How can an antibody hold on to a surface where hydrophobic side chains lie among charges of both signs? This site, on a putative pyridoxamine 5'-phosphate oxidase domain-containing protein from Winkia, posed that problem across its strands, loops and helical edge.

The target sequence: MSIPVPFTSLAQVLKNYNSATLITLREGGFAKVMTVDPILKGGKILVANPRQSIKQNVAANNHVTLLWQPLQRHGWTLIVDGYGTIVADLLEIQMHSGMLHRPRAHGDGPAATVY

The starting antibody Fv: VH: EVQLVESGGGLVQPGGSLRLSCAASGFTYEFDSNHWVRQSPGKGLEWVARIFILDGDTRYADSVKGRFTISADTSKNTAYLQMNSLRAEDTAIYYCSRYVFDSFELDAYWGQGTLVTVSS VL: DIQMTQSPILLSASVGDRVTITCRASQDIYKGLAWYQQRTNGSPRLLIYSANTLESGVPSRFSGSRSGTDFTLTISSLQPEDIADYYCQQIFSTPYTFGAGTKVEIK

Backbone model:
Amino acid sequence: MSIPVPFTSLAQVLKNYNSATLITLREGGFAKVMTVDPILKGGKILVANPRQSIKQNVAANNHVTLLWQPLQRHGWTLIVDGYGTIVADLLEIQMHSGMLHRPRAHGDGPAATVY
Amino acid sequence: EVQLVESGGGLVQPGGSLRLSCAASGFTYEFDSNHWVRQSPGKGLEWVARIFILDGDTRYADSVKGRFTISADTSKNTAYLQMNSLRAEDTAIYYCSRYVFDSFELDAYWGQGTLVTVSS
Amino acid sequence: DIQMTQSPILLSASVGDRVTITCRASQDIYKGLAWYQQRTNGSPRLLIYSANTLESGVPSRFSGSRSGTDFTLTISSLQPEDIADYYCQQIFSTPYTFGAGTKVEIK
């Protein structure tokens, strides 16, 4: 089950979430997966002070994914794909797409935030 | 408008200490970093340290590790550079620089610098 | 540490000339390079970041380019107010090292 989330709704949707998981792509290996606390500013998603390995991944391949797990059992996972840019100690992410997702088997969980 | 004003420079003997301040005026930004960059005659610009304001993460040039400490007081919108065990080679103009991300560009602000002289 | 080799050290040119300053990084820094201008008795001023992104308020005669680890600052038509020292800085990996600088003067 998937519900599209535009960038304009993201701030309100995020009120129901905590830390995100940032996924970046390594050349020839497993993805790099790290907990981050992104904020929204100026039409973009910002990640503070990324580790050097994240900088290298994003600089070589700008495709990134942010994932927020639901706070409640069988809630909705927020998934955002975007394009990352490294500027000094910042990772900025231009949102490409966003969605709320959960498997049909979790349909007994709480309703999605309507926006 | 953001302005940066350095203070605390002066003459000090080798082995002495100084604390530099970098007072910012304007909005407090969460996603910015404060840098110290020094310039000595004949050597040009040398990056010294930075602190990322949001999480307090610090990084240092090898030449100052263990002797200098960068810090920030967000309530005063001020960054500091505590310089201990000063050496003659630390003699320089010390600039404070602040990198601020807004929605469309990186903004970089620089103070006017404060002179530190380490001499017997 | 990443070394930034900047050249030339001194550049003399006439008003209206095309001026080119180069920096070479000792390892890949991708687009993590900034260019600064410093006039006599002044503080550094950011001209370009991310290798080729012009800072707001910087004249369009300034431009930057990248080819691998080689970076170039170009002034398409040198003006008297462009007399200054110019520095590159890599901002990809701490310590954020500077090039040695280029003094630009009018002949």

Numbering is sequential along each chain. Binder residues carry a VH or VL label, and unlabelled residues are the target's. Each trial was compared with the parent, the best design up to that point. All structures and binding effects here were computed, and experiments would be needed to confirm them.

## Trial 1: VL N52S

VL N52S left predicted binding essentially unchanged. Neither asparagine nor serine kept in contact with the target from this CDR-L2 position, and the mutation was set aside.

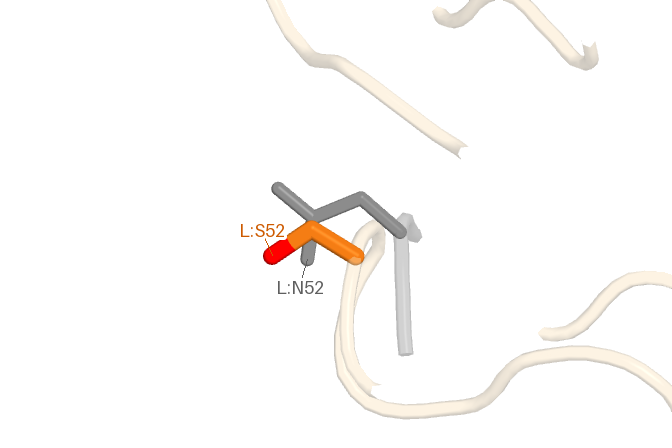
VL N52S, with the old side chain gray and the new orange; target residues, blue elsewhere, are too distant to appear. These views use one predicted model apiece and draw its polar contacts as dashes; the text counts only contacts that most of the models share.

## Trial 2: VH F52H and VL Y49W

Together, VH F52H and VL Y49W were expected to reduce affinity sharply. VH Phe52 had rested against Ala48, Asn49, Asp89 and Leu90; histidine kept the last two and hydrogen-bonded to the Ala88 backbone. The framework tryptophan still touched Val87 and added Thr85. However, the antibody shifted, gaining salt bridges from VH Asp32 while pulling VH Phe31 off Ile39, Leu46 and Ala48. The polar gains apparently could not replace that hydrophobic packing.

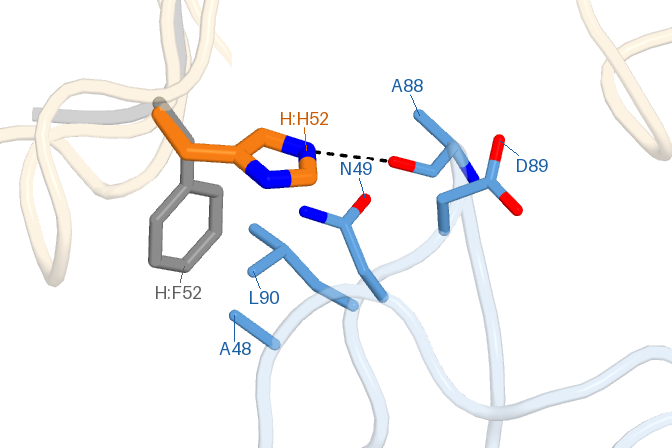
VH F52H near Ala48, Asn49, Asp89 and Leu90, with the old binder superimposed on the new pose.

## Trial 3: VH D55E and VL F92L

With VH D55E and VL F92L, predicted binding was far weaker. VH Asp55 had hydrogen-bonded to Asn49, while VL Phe92 lay against Lys55, Gln56 and Ala59 on the helix. A longer acid or a missing ring could have spoiled the fit, but the variant could not be placed reliably.

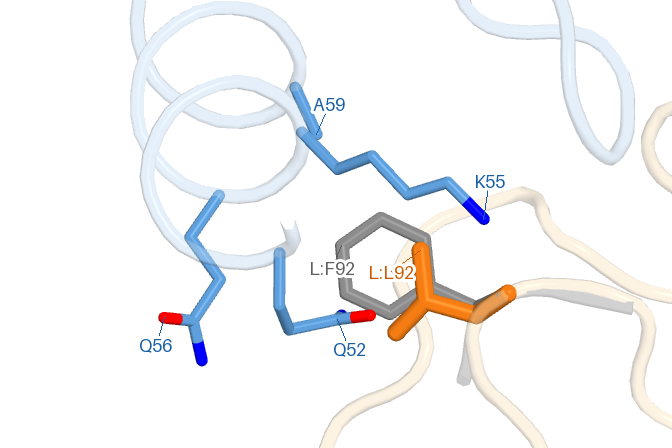
VL F92L overlaid on the parent's pose, beside Gln52, Lys55, Gln56 and Ala59.

## Trial 4: VH S103Y

Predicted affinity held about level with VH S103Y. In CDR-H3, tyrosine leaned on Gly42, which serine had only grazed, but a backbone hydrogen bond between VH Phe101 and Lys41 disappeared. Gain and loss may have cancelled, and the parent stayed.

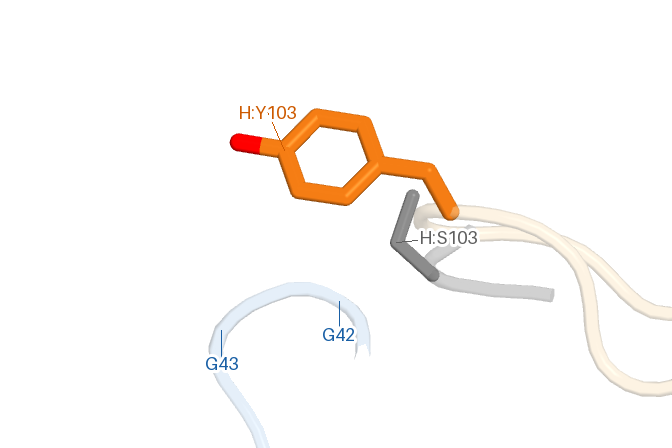
VH S103Y beside Gly42 and Gly43.

## Trial 5: VH F101Y and F104D

The pair VH F101Y and F104D was predicted to boost binding. Tyrosine preserved the ring's contacts with Leu46, Leu90 and Glu92, trading the backbone bond with Lys41 for a hydrogen bond to Glu92. VH Phe104 had lacked a lasting partner, and its replacement sat near the like charge of Glu92. The new hydroxyl offered a plausible explanation, though neither mutation was tested alone. Both entered the parent.

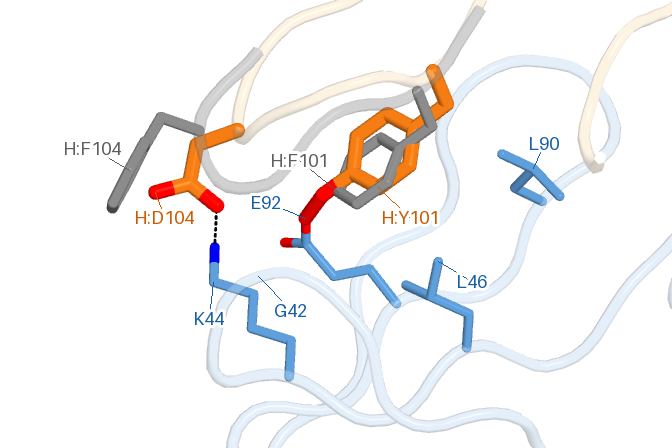
VH F101Y and F104D among Gly42, Lys44, Leu46, Leu90 and Glu92.

## Trial 6: VH D102E

VH D102E made little difference to predicted affinity. Aspartate had only brushed Lys41, whereas the longer glutamate formed a salt bridge, and VH Asp104 now touched Gly42. Perhaps the cost of shedding water offset the attraction. The parent was retained.

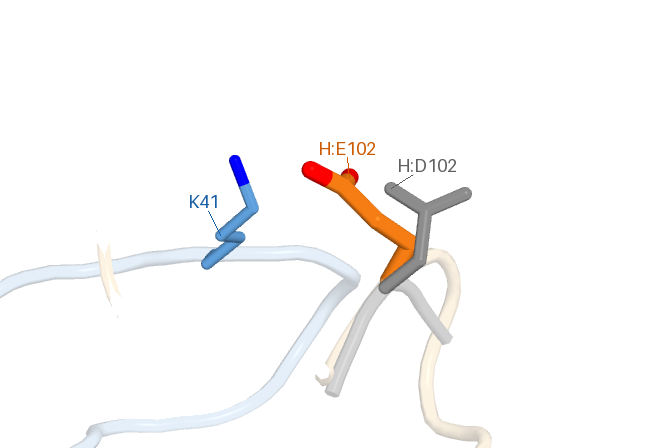
VH D102E beside Lys41.

## Trial 7: VH R50P and VL F92K

The variant carrying VH R50P and VL F92K was expected to be a much weaker binder. VH Arg50 had made a salt bridge with Asp89 and a hydrogen bond to Asn49, neither possible for a proline side chain. Lysine at VL 92 might also have repelled Lys55, although no dependable pose emerged to show this.

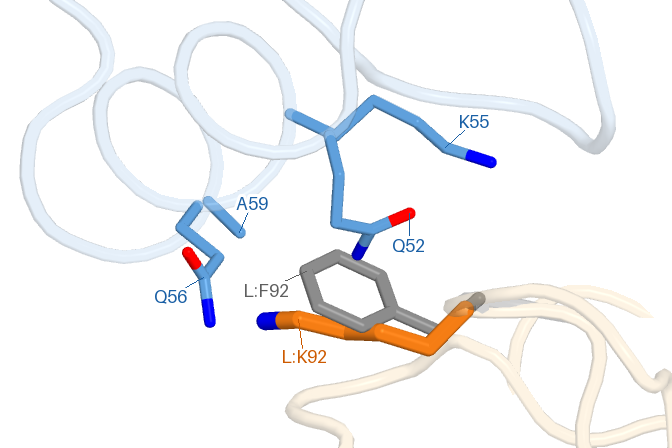
VL F92K overlaid on the parent's pose, with Gln52, Lys55, Gln56 and Ala59.

## Trial 8: VH Y101F and VL Y96R

Predicted affinity was lower after VH Y101F and VL Y96R. Phenylalanine kept the packing and added Val87, but lost the hydrogen bond to Glu92. VL Tyr96 had hydrogen-bonded to both Lys55 and Asp89; arginine paired with Asp89 while bringing positive charge close to Lys55. A neutral hydroxyl probably suited that spot between opposite charges better.

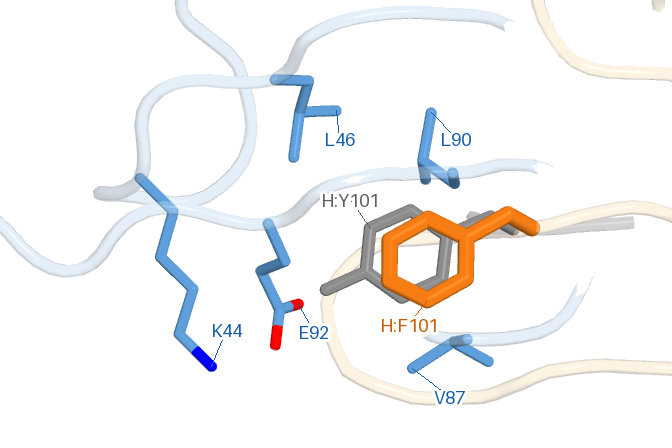
VH Y101F among Lys44, Leu46, Val87, Leu90 and Glu92.

## Trial 9: VH D55N and VL F92I

VH D55N with VL F92I was predicted to diminish binding greatly. One mutation neutralized a partner of Asn49, and the other replaced the flat ring against the helix with a branched side chain. The resulting pose was too uncertain to reveal new contacts.

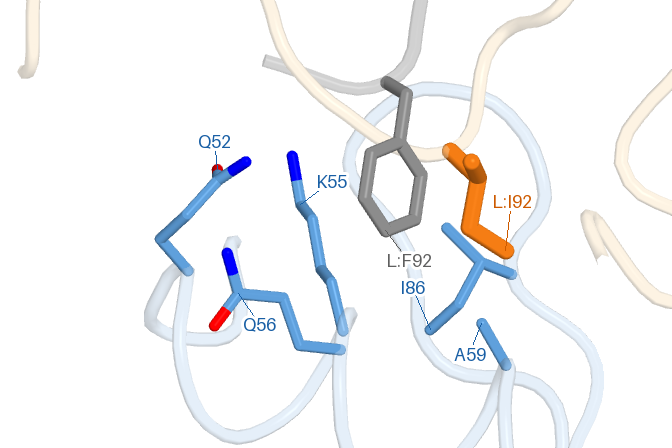
VL F92I with Gln52, Lys55, Gln56, Ala59 and Ile86.

## Trial 10: VH L106E and VL F92Y

Combining VH L106E and VL F92Y made predicted binding much weaker. VH Leu106 had covered Val87, a hydrophobic neighbour likely to suit glutamate poorly. Tyrosine preserved the ring at VL 92, but without a trustworthy pose or a separate test, its effect remained unknown.

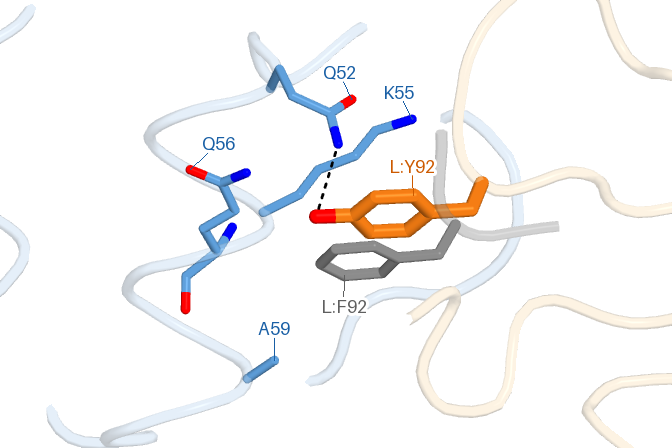
VL F92Y beside Gln52, Lys55, Gln56 and Ala59.

## Trial 11: VH D55T and VL I91P

For VH D55T plus VL I91P, predicted affinity was far lower, and no reliable binding arrangement was found. Threonine may have missed the bond to Asn49. VL Ile91 had only skimmed Lys55 and Ala88, so any harm from proline might have come through bending CDR-L3.

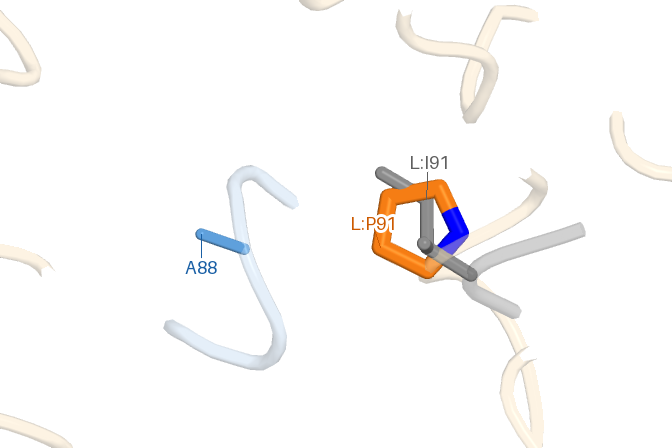
VL I91P near Ala88.

## Trial 12: VH S103P

VH S103P was expected to enhance affinity. Serine had scarcely reached Glu92 in this parent, whereas proline nestled against Lys41, Gly42, Lys44 and Leu46. VH Asp104 also gained a backbone hydrogen bond with Glu92. Since tyrosine had brought no gain in an earlier parent, proline's compact shape or backbone restraint may have mattered more than bulk. It was carried forward.

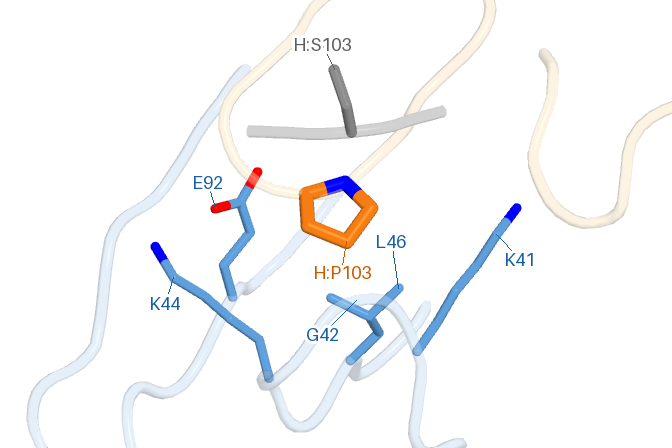
VH S103P among Lys41, Gly42, Lys44, Leu46 and Glu92.

## Trial 13: VH R50A and D55G

Introducing VH R50A and D55G was predicted to diminish binding severely. Neither small replacement held on to the target, so two hydrogen bonds to Asn49 and the salt bridge to Asp89 vanished. VH Phe52 also left Ala48, suggesting that this polar network helped seat CDR-H2.

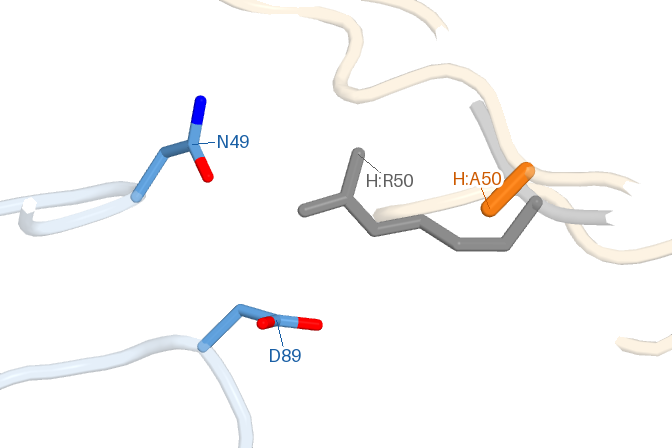
VH R50A with Asn49 and Asp89.

## Trial 14: VH Y101N and VL Y30D

VH Y101N and VL Y30D gave what was expected to be a far weaker binder. By now VH Tyr101 lay against Ala88, Asp89 and Leu90, hydrogen-bonding to Asp89. Asparagine kept only Leu90 and bonded to the Val87 backbone. VL Tyr30 had spanned Gln56, Ala59 and Ala60; aspartate reached just Ala59. VL Phe92 gained Ile86 but lost its bond with Gln52. Removing two broad rings probably sacrificed too much packing.

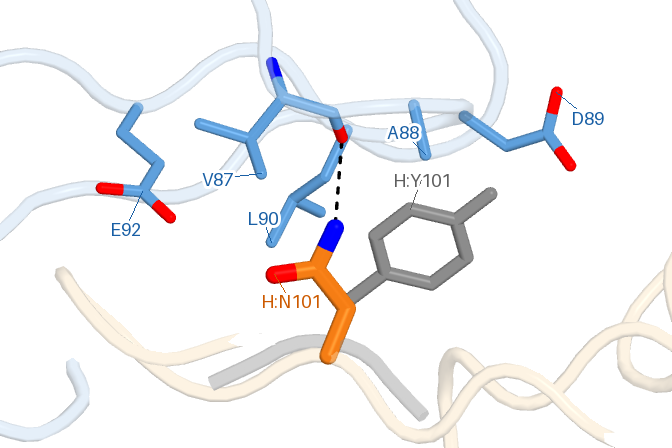
VH Y101N among Val87, Ala88, Asp89, Leu90 and Glu92.

## Trial 15: VH L54K and D102E

Predicted binding was stronger with VH L54K and D102E, and both were kept. Leucine had lightly touched Ala48, while lysine found no regular partner. VH Asp102 already formed a salt bridge to Lys41 in this parent, as did glutamate. These contacts did not explain the gain, and VH D102E had been tried alone only in a different parent.

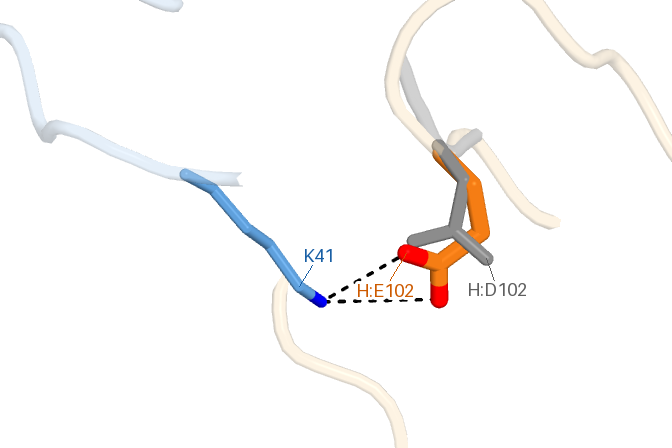
VH D102E next to Lys41.

## What the predictions favored

The best design carried VH L54K, F101Y, D102E, S103P and F104D, and its predicted affinity was far higher than at the start.

Its sequence: VH: EVQLVESGGGLVQPGGSLRLSCAASGFTYEFDSNHWVRQSPGKGLEWVARIFIKDGDTRYADSVKGRFTISADTSKNTAYLQMNSLRAEDTAIYYCSRYVYEPDELDAYWGQGTLVTVSS VL: DIQMTQSPILLSASVGDRVTITCRASQDIYKGLAWYQQRTNGSPRLLIYSANTLESGVPSRFSGSRSGTDFTLTISSLQPEDIADYYCQQIFSTPYTFGAGTKVEIK

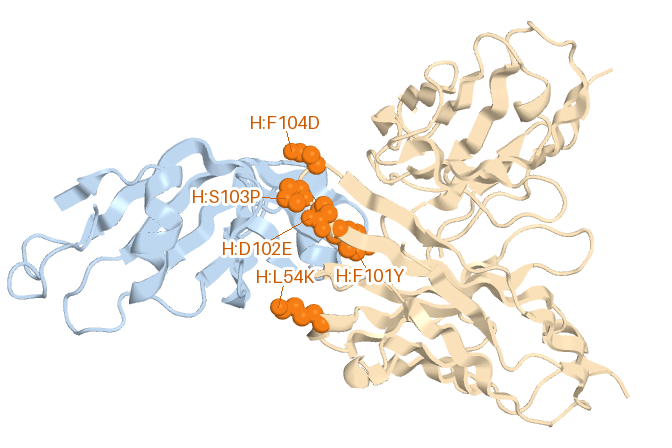
The final complex, with the target pale blue, the binder pale orange and mutated side chains as orange spheres.

The predictions favored aromatic rings at VH 31, 52 and 101 around Leu90, and at VL 30 and 92 along the helix, with VH Leu106 covering Val87. Polar groups completed the fit: VH Arg50, VH Asp55 and VH Asp57 met Asn49, while VH Arg50, VH Tyr101 and VL Tyr96 engaged Asp89. In CDR-H3, the preferred arrangement was proline at VH 103, flanked by acids facing Lys41 and Lys44.

Because every loss came from paired mutations, individual blame remained uncertain. Still, the predictions argued against removing interface rings, disturbing the network around Asn49 and Asp89, or placing charge beside Val87 or positive charge beside Lys55.